Substitutions in an antibody Fv against a proline-tRNA ligase domain

The target is a proline-tRNA ligase class II C-terminal domain-containing protein from the FCB group.

Target sequence (its residues carry no prefix): MKIQDNILKKALDYRDTHITKVNSYAEFKEVLENKGGFVLAHWDGTPETEAAIQEETKATIRCIPLDSKKEDGVCIYSGKPSTQRVLFAKAY

Starting Fv (heavy chain H: and light chain L:, each numbered sequentially): VH: EVQLVQSGAEVKKPGASVKVSCKASGYTYDDYYAYWVRQAPGQGLEWIGEINPEYGNTNFNEKFKSRATLTVDTSTSTAYLELSSLRSEDTAVYYCARLWALDYWGQGTLVTVSS VL: DIQMTQSPSSLSASVGDRVTITCKASQNIKPFVAWFQQKPGKAPKGLIYSATNLYSGVPSRFSGSGSGTDFTLTISSLQPEDFATYYCQQHYYYPLTFGQGTKVEIK

Backbone model:
Amino acid sequence: MKIQDNILKKALDYRDTHITKVNSYAEFKEVLENKGGFVLAHWDGTPETEAAIQEETKATIRCIPLDSKKEDGVCIYSGKPSTQRVLFAKAY
Amino acid sequence: EVQLVQSGAEVKKPGASVKVSCKASGYTYDDYYAYWVRQAPGQGLEWIGEINPEYGNTNFNEKFKSRATLTVDTSTSTAYLELSSLRSEDTAVYYCARLWALDYWGQGTLVTVSS
Amino acid sequence: DIQMTQSPSSLSASVGDRVTITCKASQNIKPFVAWFQQKPGKAPKGLIYSATNLYSGVPSRFSGSGSGTDFTLTISSLQPEDFATYYCQQHYYYPLTFGQGTKVEIK
Repeated sequence: MKIQDNILKKALDYRDTHITKVNSYAEFKEVLENKGGFVLAHWDGTPETEAAIQEETKATIRCIPLDSKKEDGVCIYSGKPSTQRVLFAKAY
Repeated sequence: EVQLVQSGAEVKKPGASVKVSCKASGYTYDDYYAYWVRQAPGQGLEWIGEINPEYGNTNFNEKFKSRATLTVDTSTSTAYLELSSLRSEDTAVYYCARLWALDYWGQGTLVTVSS
Repeated sequence: DIQMTQSPSSLSASVGDRVTITCKASQNIKPFVAWFQQKPGKAPKGLIYSATNLYSGVPSRFSGSGSGTDFTLTISSLQPEDFATYYCQQHYYYPLTFGQGTKVEIK
């Protein structure tokens, strides 16, 4: 279970980290490789795309923010519809 | 209706700079990248770079990285490309675009560099 | 840099023909290919992103396929407004790169 029940605590722990919002897989990879930190991006909700992203970048979903606003967009990997962003980071 | 309206044609001498604007209407740049592409006369398309407007992150074609600056003014919904140290090879139509799941292009800005 | 090679560089076709344009990447780019249409004197128009997804408002006669290195744009029944130059573009690696274009002309 990667969804966390304490988003407020997580937000306070993140204040010294960089969270970058991206809308393309090319920038997603660039940020993870060169800038690091956390990436906020649209995900289609499928384990298949999470697995593909992990294989290619070593990043996994860390949380789905509980208080996030709905934001229409498309999954950075599949191009399929997504209604909110999720937080990605490398596992190590 | 979403529109991207670019600034007018420019004529420049070698060594000068040009700044092309791209004003969006019908949406803001807050959540969507500004892409810049150029096309020399009779040639194909060449990607210059892109800017993520929320964080100001840029990614460039290395060919342009030392001479190009991308900015976005979110208060006016206007993206800018500035290209310095112009050469005759920079003569092209310059396009701004917003891509990925939404496809909008500006009308193009002809920049002519001649002595 | 990823090179995108289109075939053919030009073709002649009649209204109603099925047209197929191919694009080959120099490396595996997964499905991260877009296709654009450009008419003389106009800005490009997006047709397809991520190899198979149609942009909003694109007629269903356009379709894309492929994965890895080999990609195809198909127009199932060519219409008068489809005579244009077509470009593929990869969006998996920076720098983003275009194919050299395929000109589709009236026979």

Every structure and every change in binding here comes from prediction, not measurement.

What happens on changing H:Glu50 to Lys and L:Lys30 to Asn? The design ranks far worse. H:Glu50 sits near the like-charged Glu27, so reversing its charge looks attractive, while replacing L:Lys30 gives up a salt bridge to Glu56. The variant cannot be placed reliably on the target, so contacts cannot explain the result.

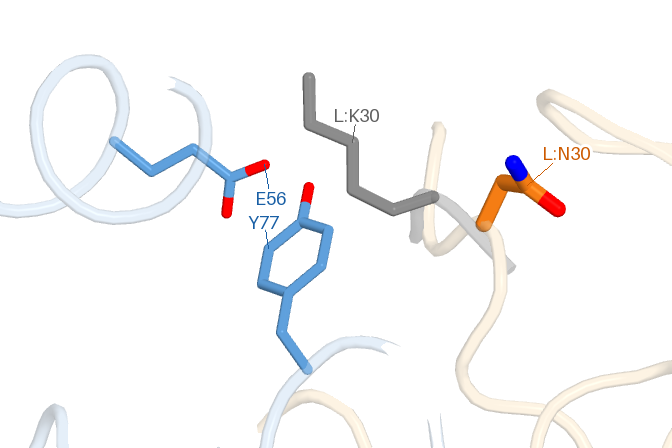
L:Lys30 to Asn beside Glu56 and Tyr77, with the old side chain gray, the new one orange and target residues blue. Each close-up shows one of several predicted models, with close polar atoms joined by dashes; the discussion ignores those that don't recur across predictions.

What about H:Glu54 to Trp with H:Asn57 to Ile? The pair is predicted to be tolerated, but is not kept. Tryptophan still rests against Lys21 without the salt bridge, and isoleucine loses a hydrogen bond to Glu27. A new salt bridge from H:Asp31 to Arg85 may compensate.

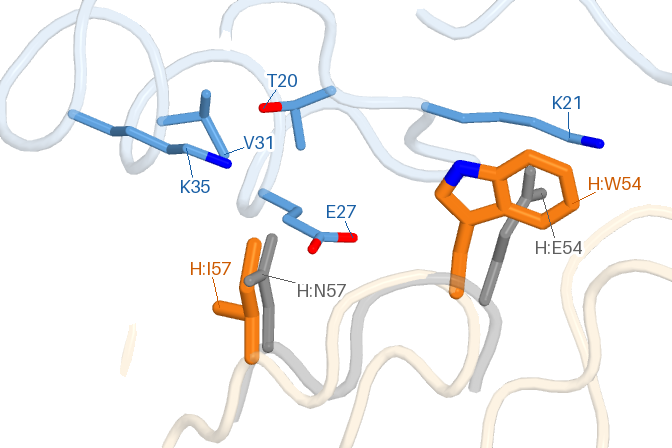
H:Asn57 to Ile and H:Glu54 to Trp, with Thr20, Lys21, Glu27 and Lys35.

How do H:Asp31 to Glu and L:Tyr92 to Val fare? They are expected to reduce affinity. H:Glu31 loses the salt bridge to Lys21 and lies near the negative Glu71. Valine keeps the backbone hydrogen bond to Lys29 but seems too short to reach Tyr25 and Glu56 as tyrosine does.

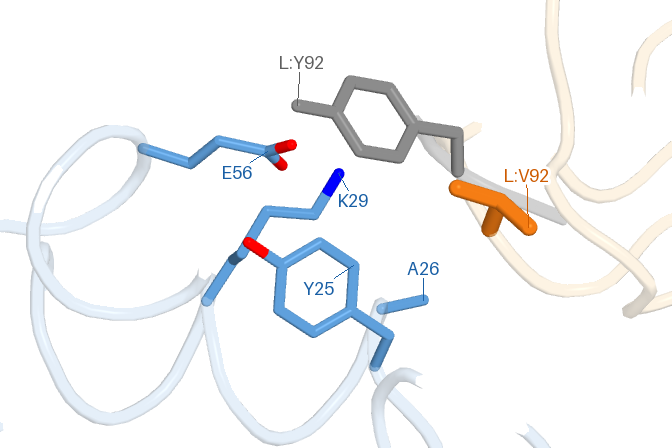
L:Tyr92 to Val, with Tyr25, Lys29 and Glu56.

What follows from H:Asp31 to Glu, H:Tyr33 to Ile and L:Phe32 to Tyr? This variant is predicted to bind far more weakly. Beforehand, H:Tyr33 hydrogen-bonds to Glu27 and the Asn23 backbone, and L:Phe32 lies against Tyr25 and Tyr77. An isoleucine side chain cannot form hydrogen bonds, but without a dependable model of the complex the cause stays open.

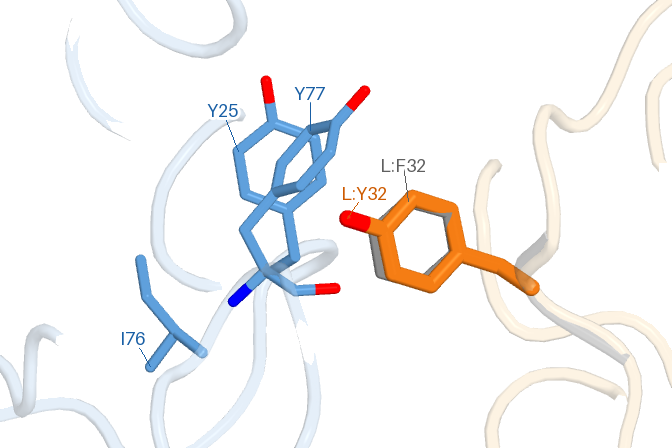
L:Phe32 to Tyr, laid onto the earlier design's pose, with Tyr25, Ile76 and Tyr77.

What do H:Glu54 to Gln, H:Asn59 to Asp and L:Phe32 to Asp do? The modelled interface deteriorates. The binder shifts, H:Gln54 lacks the salt bridge to Lys21, and H:Asp59 brings negative charge up to Glu30. L:Asp32 gives up the aromatic packing against Tyr25 and Tyr77. Any of these could contribute.

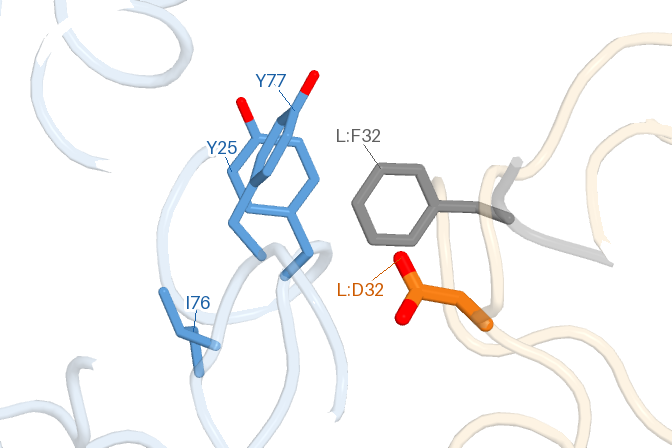
L:Phe32 to Asp, with Tyr25, Ile76 and Tyr77.

How does the design respond to L:Tyr49 to Gly, L:Tyr92 to Trp and L:Tyr94 to Gln? It ranks far worse. These tyrosines pack against and hydrogen-bond to Gly79, Glu56 and Glu27, respectively. Replacing them together plausibly removes too much, though no trustworthy bound structure emerges to show it.

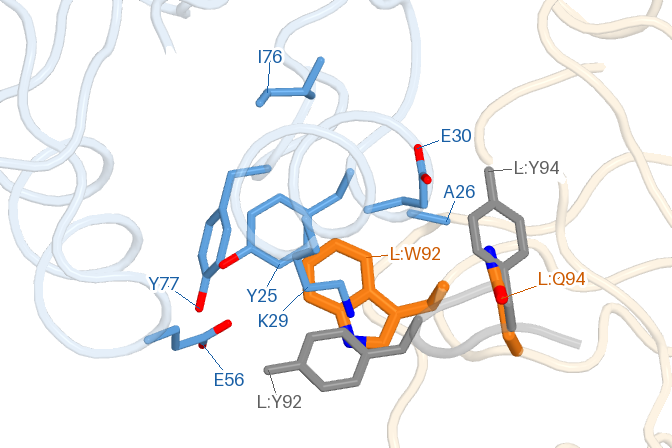
L:Tyr92 to Trp and L:Tyr94 to Gln, with Tyr25, Ala26, Lys29, Glu30 and Glu56.

What comes of H:Tyr33 to Asn with L:Phe32 to His? The variant is predicted to bind more tightly and replaces the start as the best design so far. H:Asn33 gives up tyrosine's packing but still hydrogen-bonds to Glu27. L:His32 preserves the ring contact with Tyr25 and Tyr77 and adds a hydrogen bond to the Tyr77 backbone. That bond may help, although the trial cannot separate the two substitutions.

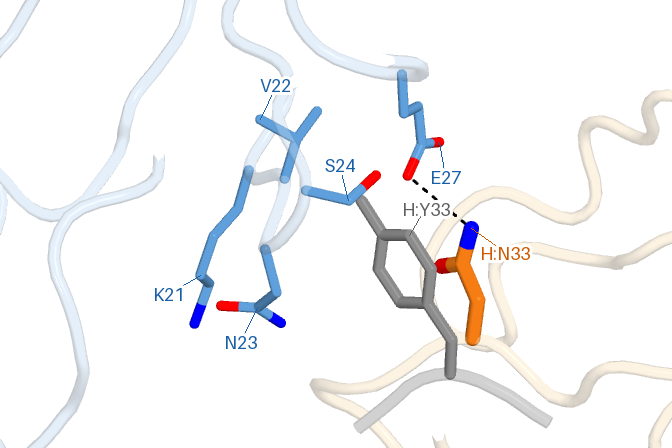
H:Tyr33 to Asn, with Val22, Asn23 and Glu27.

What about L:Tyr92 to Thr, L:Tyr93 to Lys and L:Tyr94 to Asn? The set is predicted to be damaging. Threonine hydrogen-bonds to Lys29 but loses Tyr25 and Glu56. L:Lys93 only grazes Lys29, and L:Asn94 loses the close fit over Ala26, Glu27 and Glu30. Poorer coverage of this target helix is a likely cause.

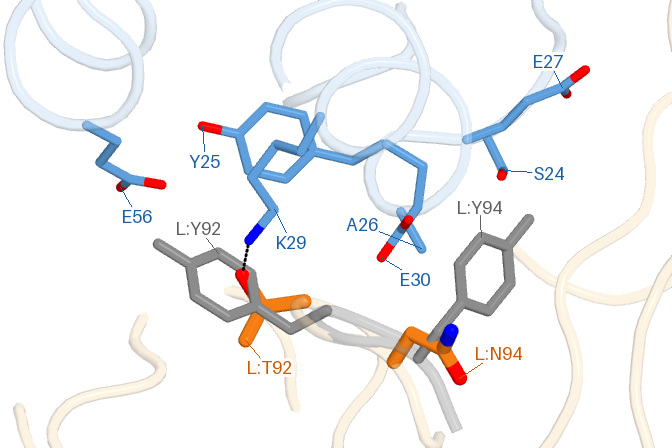
L:Tyr92 to Thr and L:Tyr94 to Asn, with Tyr25, Ala26, Lys29, Glu30 and Glu56.

How do H:Tyr32 to Trp and L:Lys30 to Arg compare? They rank about the same and are left behind. Tryptophan lies against Asn23 as tyrosine does. Where lysine merely touches Glu56, arginine forms a salt bridge and also hydrogen-bonds to Tyr77. The contacts do not explain why this brings no gain.

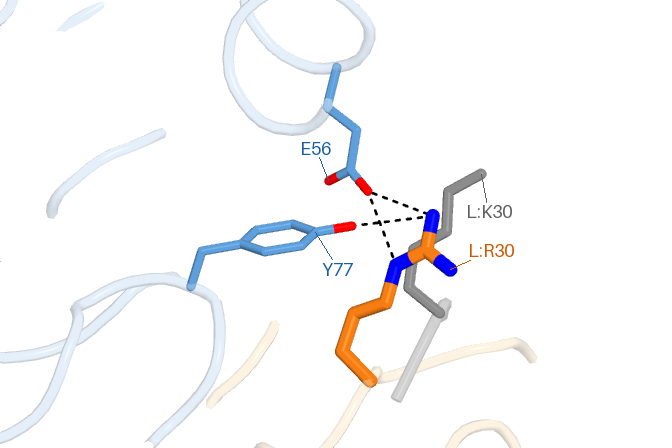
L:Lys30 to Arg, with Glu56 and Tyr77.

What is the effect of L:Tyr93 to Lys with L:Leu96 to Phe? Predicted binding is essentially unchanged, and neither is kept. Phenylalanine fits more closely against Ala26, perhaps offsetting the loss of packing on Lys29 and of the hydrogen bond from L:His32 to Tyr77.

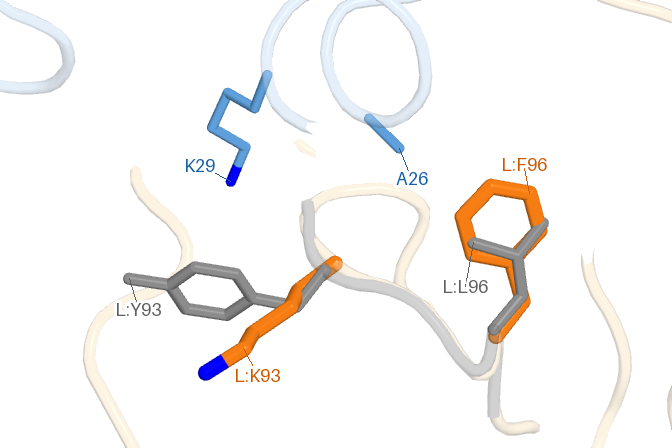
L:Tyr93 to Lys and L:Leu96 to Phe, with Ala26 and Lys29.

What happens with H:Asp31 to Asn, L:Asn53 to Arg and L:Tyr92 to Lys? Together they are expected to enhance affinity, and all three enter the best design so far. H:Asn31 gives up the salt bridge to Lys21, but removes a negative charge near Glu71 and hydrogen-bonds to Arg85 and the Asp72 backbone. L:Arg53 bonds to the backbone of Gly79 instead of Ser78 and lies along Gly79 and Lys80. L:Lys92 keeps the contacts with Tyr25 and Lys29 and turns a hydrogen bond with Glu56 into a salt bridge. Better charge matching may contribute, but no substitution can be credited alone.

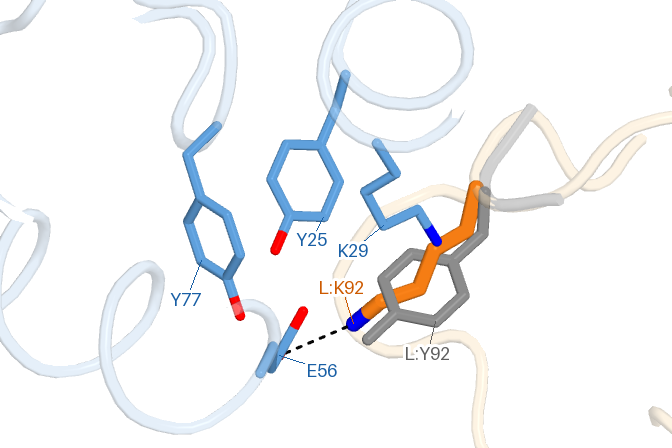
L:Tyr92 to Lys, with Tyr25, Lys29 and Glu56.

How do L:Arg53 to Lys and L:Tyr94 to Asp fare? The modelled interface deteriorates sharply. L:Lys53 still meets Lys80 but loses Gly79. L:Asp94 only brushes Ala26, losing tyrosine's packing and its hydrogen bond to the Glu27 backbone. A short acid probably suits the surface around Glu27 and Glu30 poorly.

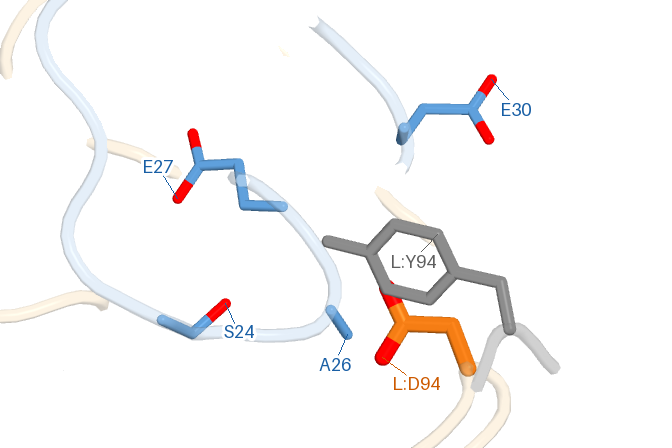
L:Tyr94 to Asp, with Ala26, Glu27 and Glu30.

What follows from H:Asn31 to Ser, H:Pro53 to Thr and H:Asn59 to Thr? They are predicted to be tolerated, and the best design so far stands. Serine loses the hydrogen bonds to Asp72 and Arg85, suggesting that these are dispensable or offset by a new bond from the H:Asp30 backbone to Asn23. The other two positions have little contact to lose.

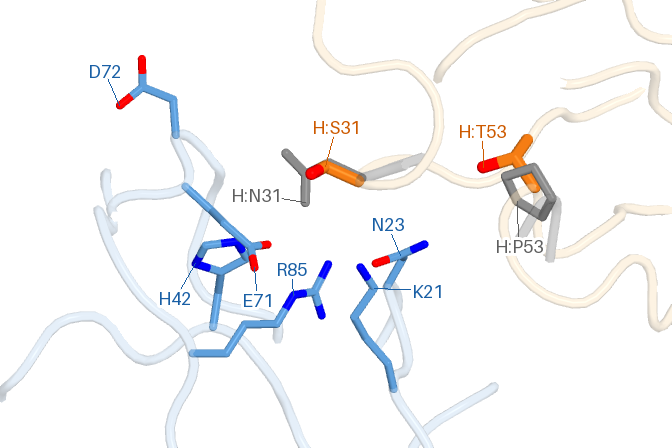
H:Asn31 to Ser and H:Pro53 to Thr, with Asn23, Glu71, Asp72 and Arg85.

What do L:Pro31 to Ile, L:Lys92 to Ser and L:Tyr94 to Arg do? The variant is predicted to bind far more weakly. Isoleucine loosens proline's contact with Tyr77, and serine bonds to Lys29 but reaches neither Tyr25 nor Glu56. L:Arg94 loses the hydrogen bond to the Glu27 backbone and gains a salt bridge to Glu30, apparently too little to cover the losses.

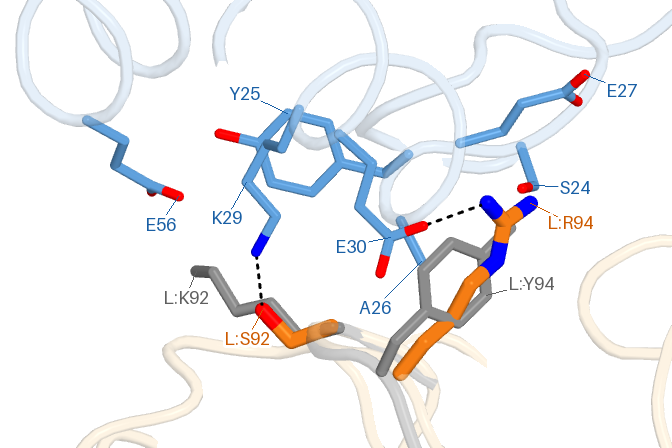
L:Tyr94 to Arg and L:Lys92 to Ser, with Tyr25, Glu27, Lys29, Glu30 and Glu56.

What comes of H:Trp100 to Glu with L:Lys92 to Tyr? The design ranks worse. Tryptophan spreads across Val74 and the loop from Ile76 to Gly79, whereas glutamate rests against Ser24 instead. L:Tyr92 packs against Tyr25, Lys29 and Glu56 but cannot form the salt bridge. Either loss could account for the decline.

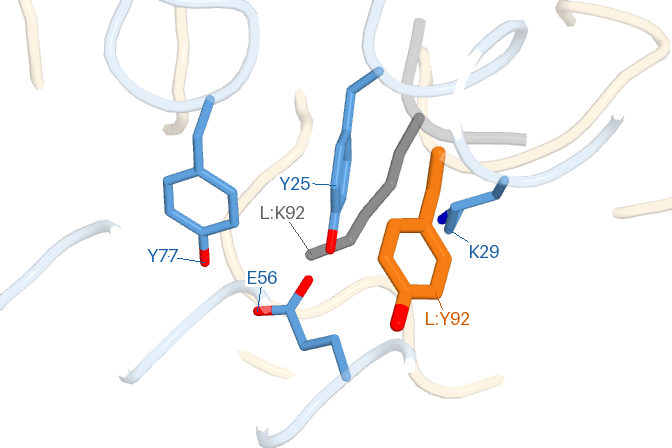
L:Lys92 to Tyr, with Tyr25, Lys29 and Glu56.

The best design overall combines H:Asp31 to Asn, H:Tyr33 to Asn, L:Phe32 to His, L:Asn53 to Arg and L:Tyr92 to Lys. It ranks far better than the start, and its interface is predicted with moderate confidence.

Its sequence: VH: EVQLVQSGAEVKKPGASVKVSCKASGYTYDNYNAYWVRQAPGQGLEWIGEINPEYGNTNFNEKFKSRATLTVDTSTSTAYLELSSLRSEDTAVYYCARLWALDYWGQGTLVTVSS VL: DIQMTQSPSSLSASVGDRVTITCKASQNIKPHVAWFQQKPGKAPKGLIYSATRLYSGVPSRFSGSGSGTDFTLTISSLQPEDFATYYCQQHKYYPLTFGQGTKVEIK

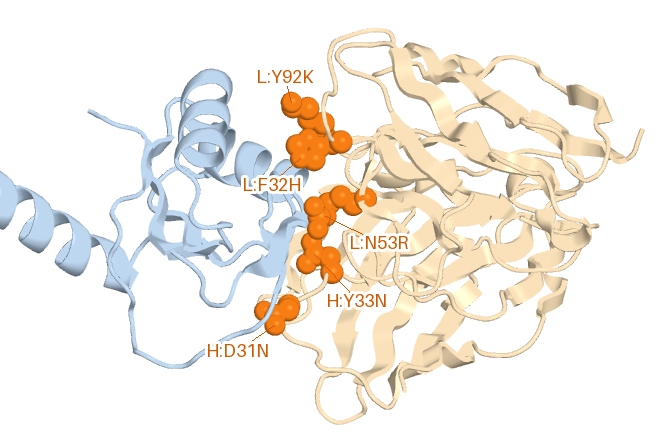
The whole final complex, with the target pale blue, the binder pale orange and side chains that differ from the start as orange spheres.

Because substitutions always come in groups here, preferences at single positions are inferences. Along the target helix from Tyr25 to Glu30, the predictions favor keeping L:Tyr94, since every variant replacing it ranks worse. They also favor a long, positive side chain such as L:Lys92, reaching both Tyr25 and Glu56, and a hydrogen-bond donor such as H:Asn33 facing Glu27. Across Val74 to Lys80, they favor the broad ring of H:Trp100, a polar ring at L:His32, and side chains that bond to the Gly79 backbone, as L:Tyr49 and L:Arg53 do. Near Glu71, a neutral polar residue such as H:Asn31 or H:Ser31 fits.

The predictions argue against short side chains in place of L:Lys92, against stripping out the rings of H:Trp100 or L:His32, and against adding acids near Glu30 or Glu71. They also suggest that a new salt bridge is no reason to give up existing packing.